A tryptophan on a beta strand is the landmark of this site on the target, a pyridoxamine 5'-phosphate oxidase family protein from Novosphingobium sp. Facing it is a 69-residue minibinder with two helices. All structures and outcomes here are predictions from a structural model, plausible but untested by experiment.

Target sequence: MKPEIRDAFWQALARSPIVMLRLAGAGERTEHALANPMTAQIDSNAAGCVWFFMSRDSALAAGGPAQADFSATGHDVFAVLEGELVEEVDPAVFDRFFTEEVAAWFVGDKASDEALLMRFDIANAEVWMKDLWVSGLLRCLTGQAQQKGDHDSGPIS

Starting binder: DDDDDDDKKILKIFEKILDIFEKILDGLFKEMKENGDDPELVKIYGKLYDKRMKMQRKAYKVYKKLLSK

Predicted complex (target, then binder):
Amino acid sequence: MKPEIRDAFWQALARSPIVMLRLAGAGERTEHALANPMTAQIDSNAAGCVWFFMSRDSALAAGGPAQADFSATGHDVFAVLEGELVEEVDPAVFDRFFTEEVAAWFVGDKASDEALLMRFDIANAEVWMKDLWVSGLLRCLTGQAQQKGDHDSGPIS
Amino acid sequence: DDDDDDDKKILKIFEKILDIFEKILDGLFKEMKENGDDPELVKIYGKLYDKRMKMQRKAYKVYKKLLSK
Repeated sequence: MKPEIRDAFWQALARSPIVMLRLAGAGERTEHALANPMTAQIDSNAAGCVWFFMSRDSALAAGGPAQADFSATGHDVFAVLEGELVEEVDPAVFDRFFTEEVAAWFVGDKASDEALLMRFDIANAEVWMKDLWVSGLLRCLTGQAQQKGDHDSGPIS
Repeated sequence: DDDDDDDKKILKIFEKILDIFEKILDGLFKEMKENGDDPELVKIYGKLYDKRMKMQRKAYKVYKKLLSK
């Protein structure tokens, strides 16, 4: 993936970290019931993955192949991420992300035993950038076409 | 000239609709935080987020059509 598009994705996700996460093959039968808004936890030193806290009772806790749909505030970046959702078993990683703010998401019980940390290992990302998209649109409206890298896909790291 | 003008108008409409989606989603997110992740609010939020993504994809297709001219 082009470095400028990759950097724009990570900056946009850090600023606006809510994605719609679903398991692959969740199908049309339960599609919207399995797709949930999830807050991505990001480690700038681990540019191949993101993490999600969820209830142990979440359908997403089953893990496996998954997709995350992302649309940043301000419309400047949107992305489709494909990868593998797996339980994060390292308690040091769990403790690093488990703040009081995160704990408040688990209504009725603040114990860390209610929270499950899942890691989403990103295999492919398709990313669109509004800045290049809008610039290209303006050139088209003025009679000038522009073919800049406004969209890319591939490994995120 | 007529096809290009129609496509440009369509893109401006998409941008206005996306601005409306963003404002609605911002309001729903605040309501979710104030109401302890009410499951009905979470579901509505997710549906609107998905519709915004679909709208962005449609807008991008029109944009690519304009670039190919």

Each trial is compared with the parent sequence, meaning the best design up to that point. Replacements are always in the binder.

## Trial 1: R52K

Benchmarked against the parent sequence, the R52K variant ranks far higher for predicted binding. In helix 2, arginine hydrogen bonds to the side chain and backbone of target S71. Lysine keeps the side-chain bond, packs against S71 and bonds to the backbone of target A72, so its compact charged tip may fit this strand better. R52K is carried forward.

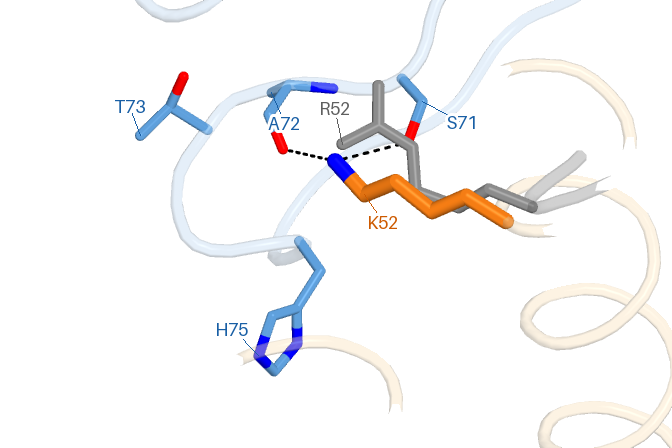
R52K near target S71, A72, T73 and H75, with the old side chain gray, the new one orange and target residues blue. Only one of the repeated predictions is pictured each time, with dashes for its possible hydrogen bonds; some don't hold up in repeat predictions, and the text doesn't count them.

## Trial 2: L67K

Swap in L67K and the binder is predicted to bind much like the parent sequence. The leucine, late in helix 2, has no lasting contact, while lysine forms a salt bridge with target D150. An exposed ion pair competes with water, which may explain why it adds so little. Leucine stays.

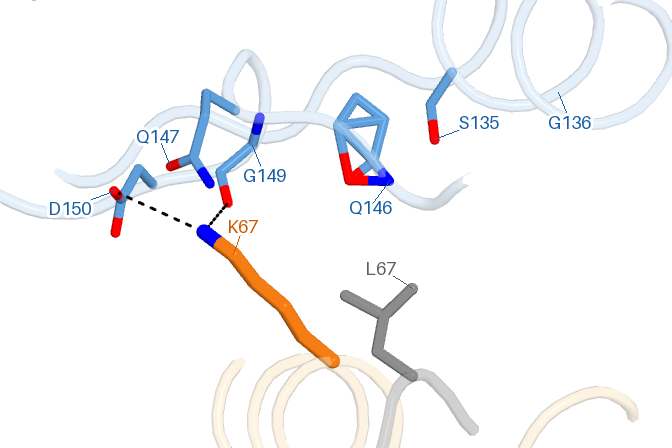
L67K with target Q147, G149 and D150.

## Trial 3: E15I

With E15I in place, the modelled binder underperforms the parent sequence by a wide margin. This helix 1 glutamate hydrogen bonds to target H75 and forms a salt bridge with target K130, whereas isoleucine only grazes K130. The binder shifts, and new packing elsewhere, including binder A59 on target W133, apparently cannot repay the lost polar contacts. Glutamate stays.

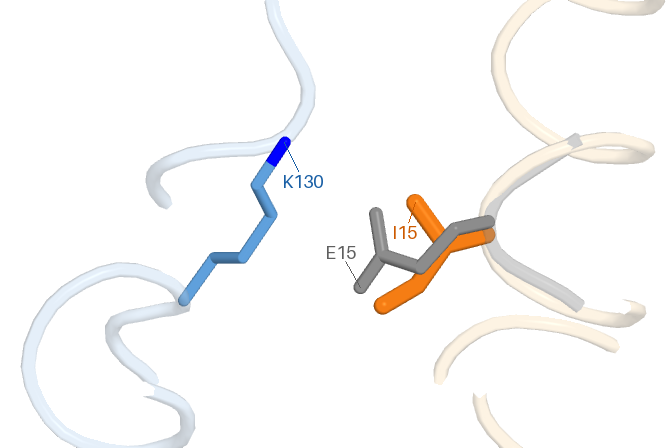
E15I beside target K130, with the old binder laid onto the new pose.

## Trial 4: Y49R

Y49R is predicted to be very unfavorable for binding. The helix 2 tyrosine lies against target M20, F70 and S71 and hydrogen bonds to the backbone of target I18 and S71. With arginine, the binder cannot be placed reliably. A flexible, charged chain is probably a poor substitute for a ring on this largely nonpolar patch, and it is dropped.

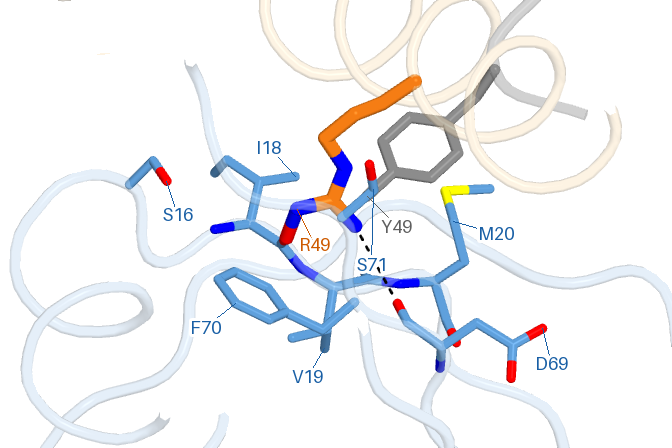
Y49R among target I18, M20, F70 and S71.

## Trial 5: F29L + Y60L

Carrying F29L + Y60L, the binder is greatly impaired in predicted binding relative to the parent sequence. In helix 1, F29 rests on target I18, which leucine hardly reaches. In helix 2, Y60 covers target F78 and W128, while leucine retains only W128. Both smaller side chains give up packing, so the blame cannot be divided here. Neither is kept.

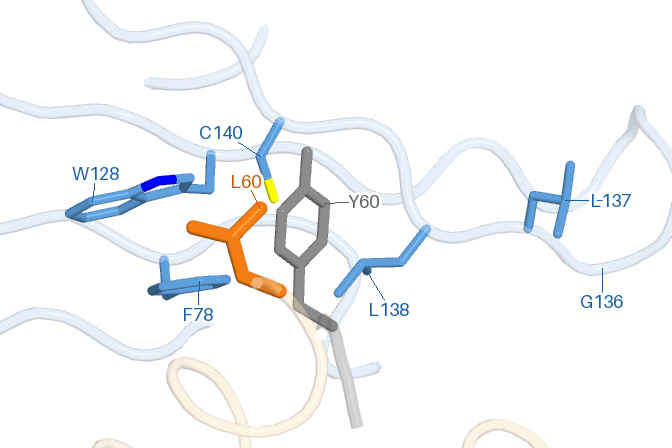
Y60L with target F78 and W128.

## Trial 6: Y49F + Q56D

For predicted binding to the target, Y49F + Q56D is beneficial. Phenylalanine loses the tyrosine's hydrogen bonds but still lies on target M20, F70 and S71, and now D69, suggesting that the ring matters more than the hydroxyl. Further along helix 2, aspartate does what glutamine does, bonding to target S71 and touching target F78.

The pose shifts, bringing binder F29 onto target P37, binder K33 onto target W105 and binder Y63 onto target K130, while some packing, such as binder M53 on target D69, is lost. Neither replacement can be credited alone, and both are carried forward.

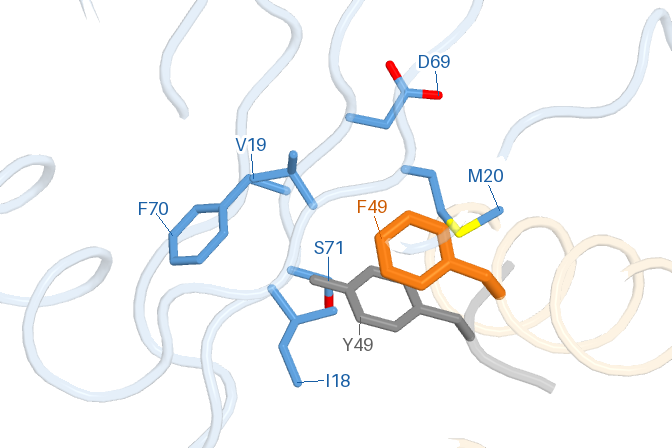
Y49F with target M20, D69, F70 and S71.

## Trial 7: Y63A

Against the parent sequence, the Y63A variant ranks far lower for computed binding. This helix 2 tyrosine leans on target K130 and hydrogen bonds to the backbone of target D131. Alanine yields no dependable pose, plausibly because a methyl group offers neither the reach nor the polar tip. Tyrosine stays.

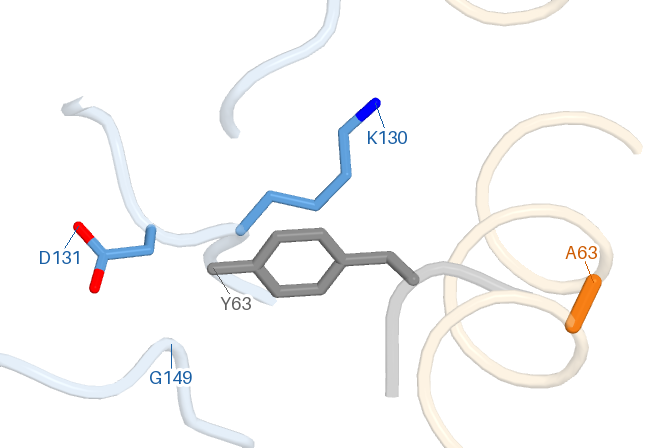
Y63A laid onto the earlier design's pose, near target K130, D131 and G149.

## Trial 8: Y45V

Swap in Y45V and the design ends up a much weaker predicted binder. Both tyrosine and valine touch target M20 and P37 from helix 2, and binder K33 even gains a salt bridge with target E101, so the contacts do not explain the drop. Valine's smaller surface or low helix propensity could be responsible. It is not kept.

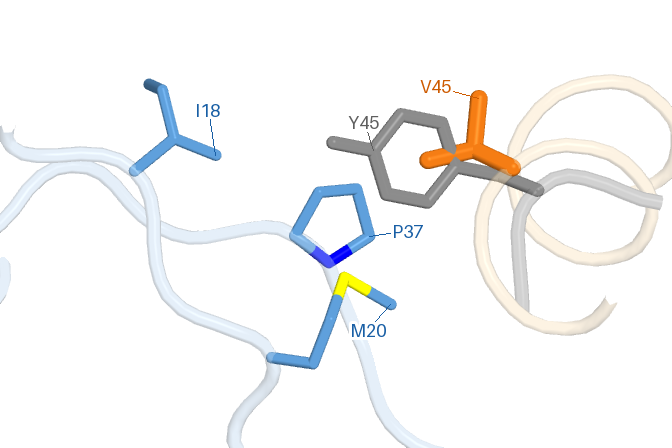
Y45V beside target I18, M20 and P37.

## Trial 9: Y63W

With Y63W in place, the binder is predicted to fall far short of the parent sequence. Tyrosine's fit against target K130 and the D131 backbone gives way to an uncertain placement of the whole binder. The larger indole may be unable to put its polar group in the same spot, so aromatic character alone seems insufficient. Tyrosine stays.

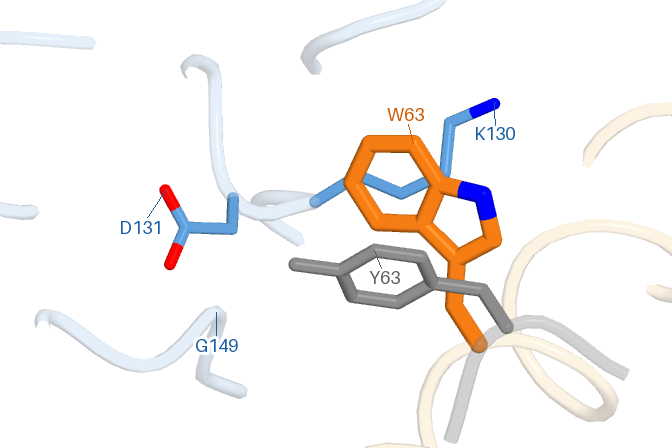
Y63W laid onto the earlier design's pose, with target K130, D131 and G149.

## Trial 10: D56V

D56V is strongly unfavorable for modelled binding. Valine keeps contact with target F78 and adds W128, but cannot make the aspartate's hydrogen bond to target S71. The binder moves, and its L18 and D19 lose their hold on target H75. Since glutamine and aspartate both make the S71 bond, it may help keep the binder in register. Aspartate stays.

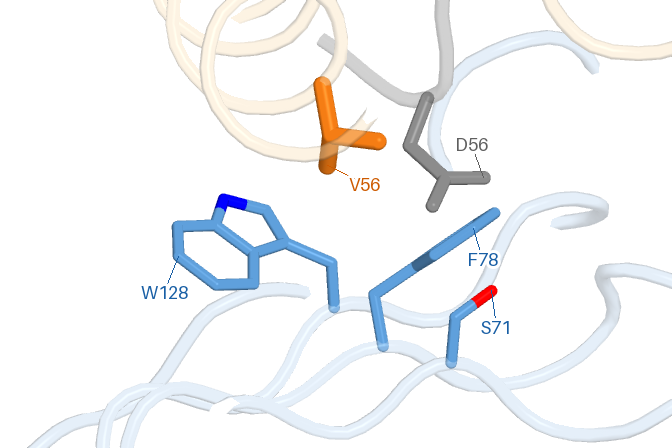
D56V with target S71, F78 and W128.

## Trial 11: Y60L

Carrying Y60L alone, the binder is expected to bind far more weakly than the parent sequence. Tyrosine now spans target F78, W128, K130 and D150 and bonds to the D150 backbone, while leucine reaches only F78 and W128. The ring's reach and its hydroxyl probably both help. The replacement is dropped, and it could well account for some of the loss in trial 5.

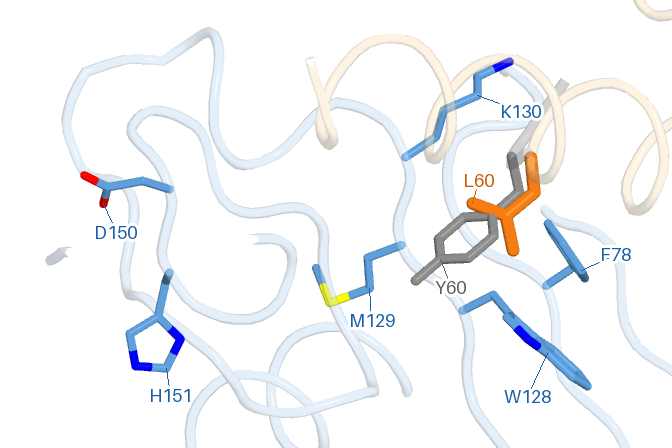
Y60L among target F78, W128, K130 and D150.

## Trial 12: K8I

For binding to the target, K8I is predicted to be beneficial. Neither lysine nor isoleucine makes a persistent contact from this spot early in helix 1, although binder K52 gains a hydrogen bond to the backbone of target S71. The local contacts offer no explanation, and the effect may be indirect. K8I is carried forward.

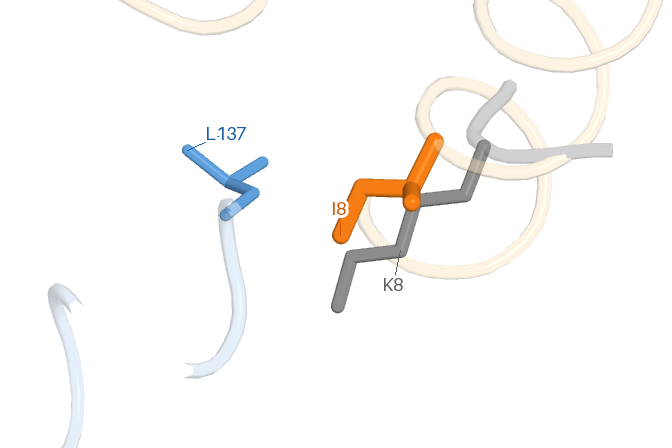
K8I with target L137.

## Trial 13: E15I

Benchmarked against the current parent sequence, E15I ranks about equally for predicted binding. Glutamate now only brushes target H75, V134 and S135. Isoleucine settles on target L132, and binder K52 loses its bond to the target S71 backbone. Unlike in trial 3, there is no salt bridge with target K130 to lose, which likely explains the tolerance. It is not adopted.

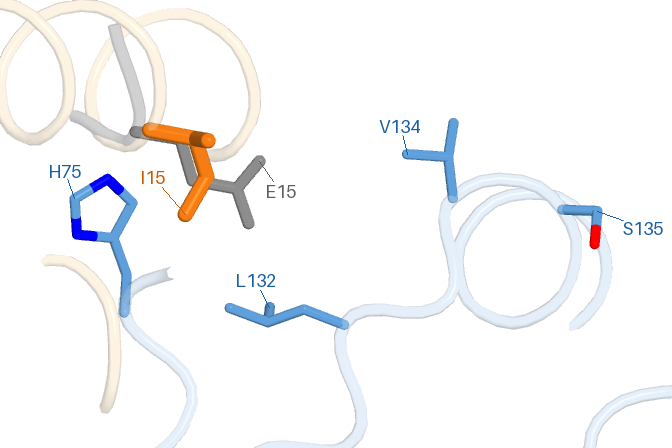
E15I near target H75, L132, V134 and S135.

## Trial 14: E22D

Swap in E22D and computed binding stays close to that of the parent sequence. From helix 1, both acids touch target T73 and hydrogen bond to target H75. The shorter one misses the backbone of target G74, and the bond from the binder D19 backbone to target H75 also goes. Those bonds appear dispensable here, but with nothing gained, glutamate stays.

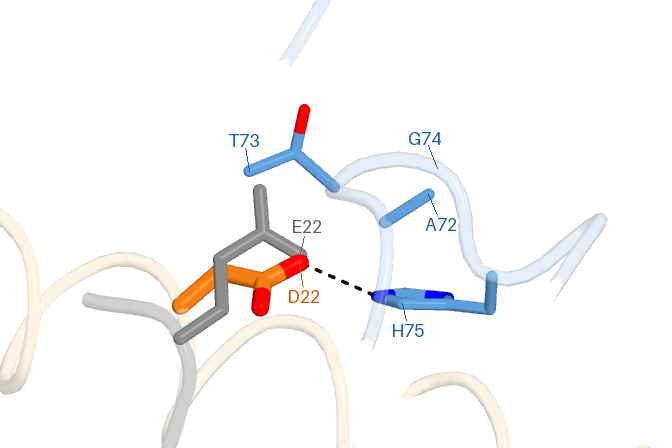
E22D beside target T73, G74 and H75.

## Trial 15: D37N

With D37N in place, the modelled binder roughly matches the parent sequence. Neither side chain engages the target from this binder loop, which fits an indifference to its charge. Contacts adjust elsewhere, such as binder I8 meeting target R139, without a net benefit. Aspartate stays.

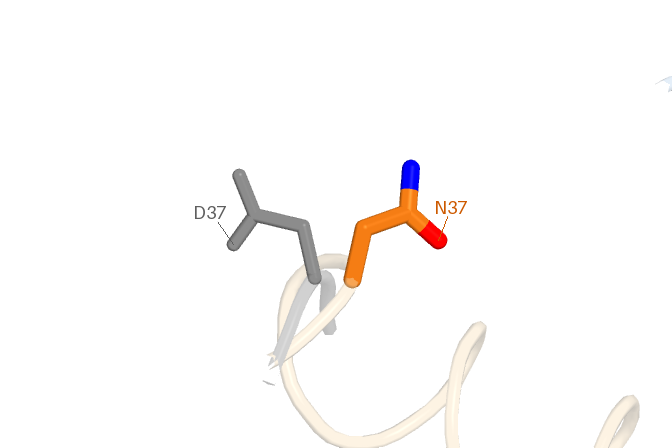
D37N, with no target residue close enough to be drawn.

## Trial 16: Y63E

Y63E is about neutral for predicted binding. Glutamate gives up target V134 and G149 but preserves the packing on target K130 and the bond to the D131 backbone. Binder D56 gains a salt bridge with target K130, while binder Y60 loses its bonds to the backbone of target D150 and H151.

Set beside alanine and tryptophan, both tried before K8I, this suggests that position 63 needs a well-placed polar tip more than a ring. The parent sequence is unchanged.

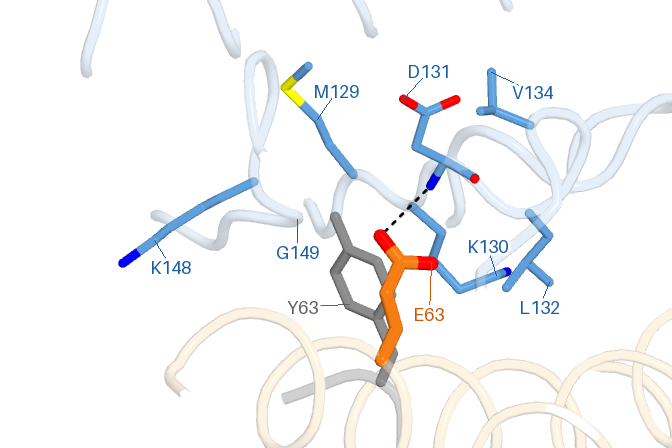
Y63E with target K130, D131, V134 and G149.

## Trial 17: F29M

Carrying F29M, the binder is essentially unchanged in expected binding. Methionine covers target I18 and P37 as phenylalanine does, although binder M32 comes off target P37. A long, flexible hydrophobic chain seems able to stand in for the ring. Phenylalanine stays.

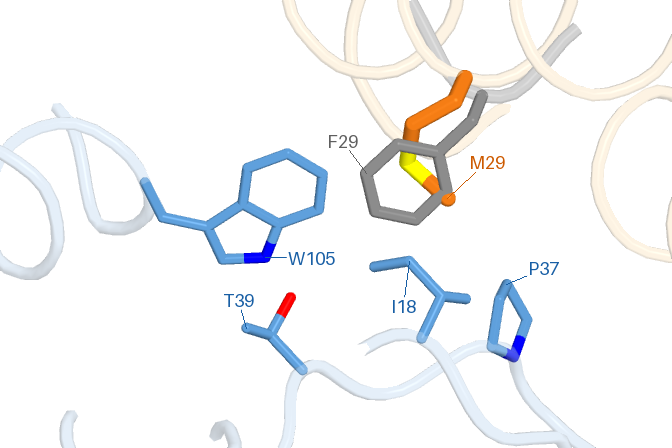
F29M near target I18, P37, T39 and W105.

## Trial 18: E15I + Y63E

For predicted binding, E15I + Y63E is of little consequence. Position 15 stays marginal, with isoleucine skimming target H75 and L132. Binder E63 bonds to the backbone of target D131 and L132 but sits near the negative charge of D131. Binder D56 and Y60 repeat the trade seen in trial 16, so gains and losses may cancel. The pair is not kept.

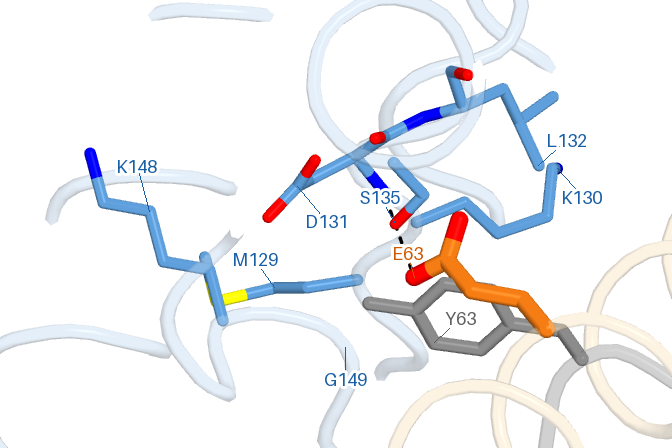
Y63E with target K130, D131 and L132.

## Trial 19: F29M + Y63E

Against the parent sequence, F29M + Y63E ranks about level for computed binding. Methionine again takes over the packing on target I18 and P37. Glutamate keeps hold of target K130 and the D131 backbone and adds hydrogen bonds to target W133 and the L132 backbone. Repulsion from target D131, and the contacts that binder K52 and M53 lose at target S71, may offset this. Neither is adopted.

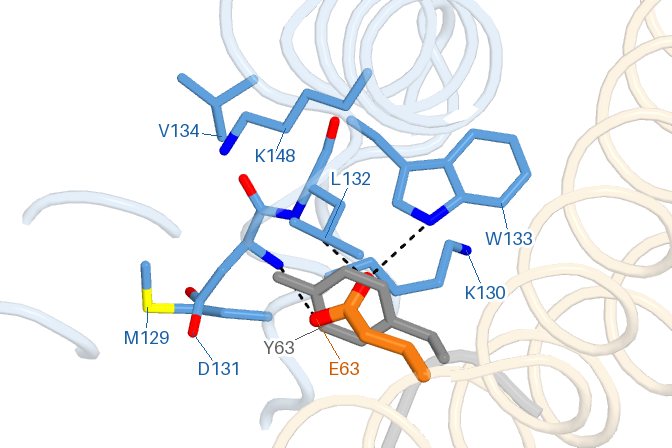
Y63E with target K130, D131, L132 and W133.

## What this target wants

The best design is the one from trial 12, carrying K8I + Y49F + R52K + Q56D. It ranks far above the start for predicted binding, and its interface is modelled with confidence.

Final binder: DDDDDDDIKILKIFEKILDIFEKILDGLFKEMKENGDDPELVKIYGKLFDKKMKMDRKAYKVYKKLLSK

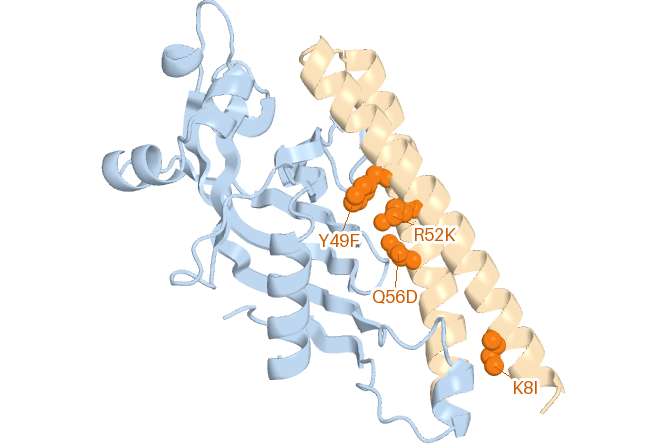
The final complex, with the target pale blue, the binder pale orange and the side chains that differ from the start as orange spheres.

The predictions favor a row of aromatic residues along binder helix 2: Y45 on target M20 and P37, F49 on target M20 and F70, and Y60 reaching across target F78 and W128 to the D150 backbone. Between them, target S71 suits polar partners, with lysine preferred to arginine at binder position 52 and a hydrogen-bonding residue such as aspartate at 56. Binder position 63 does best with tyrosine or glutamate, which both meet target K130 and the D131 backbone.

On binder helix 1, the predictions accept phenylalanine or methionine at 29, against target I18 and P37, and either acid at 22, beside target H75. They also favor isoleucine at binder position 8, for no clear structural reason.

They argue against valine at binder positions 45 or 56, arginine at 49, leucine at 60, and alanine or tryptophan at 63. At the rim, check the current pose before replacing anything: losing binder E15 is predicted to be costly while it pairs with target K130, and harmless once that pairing is gone.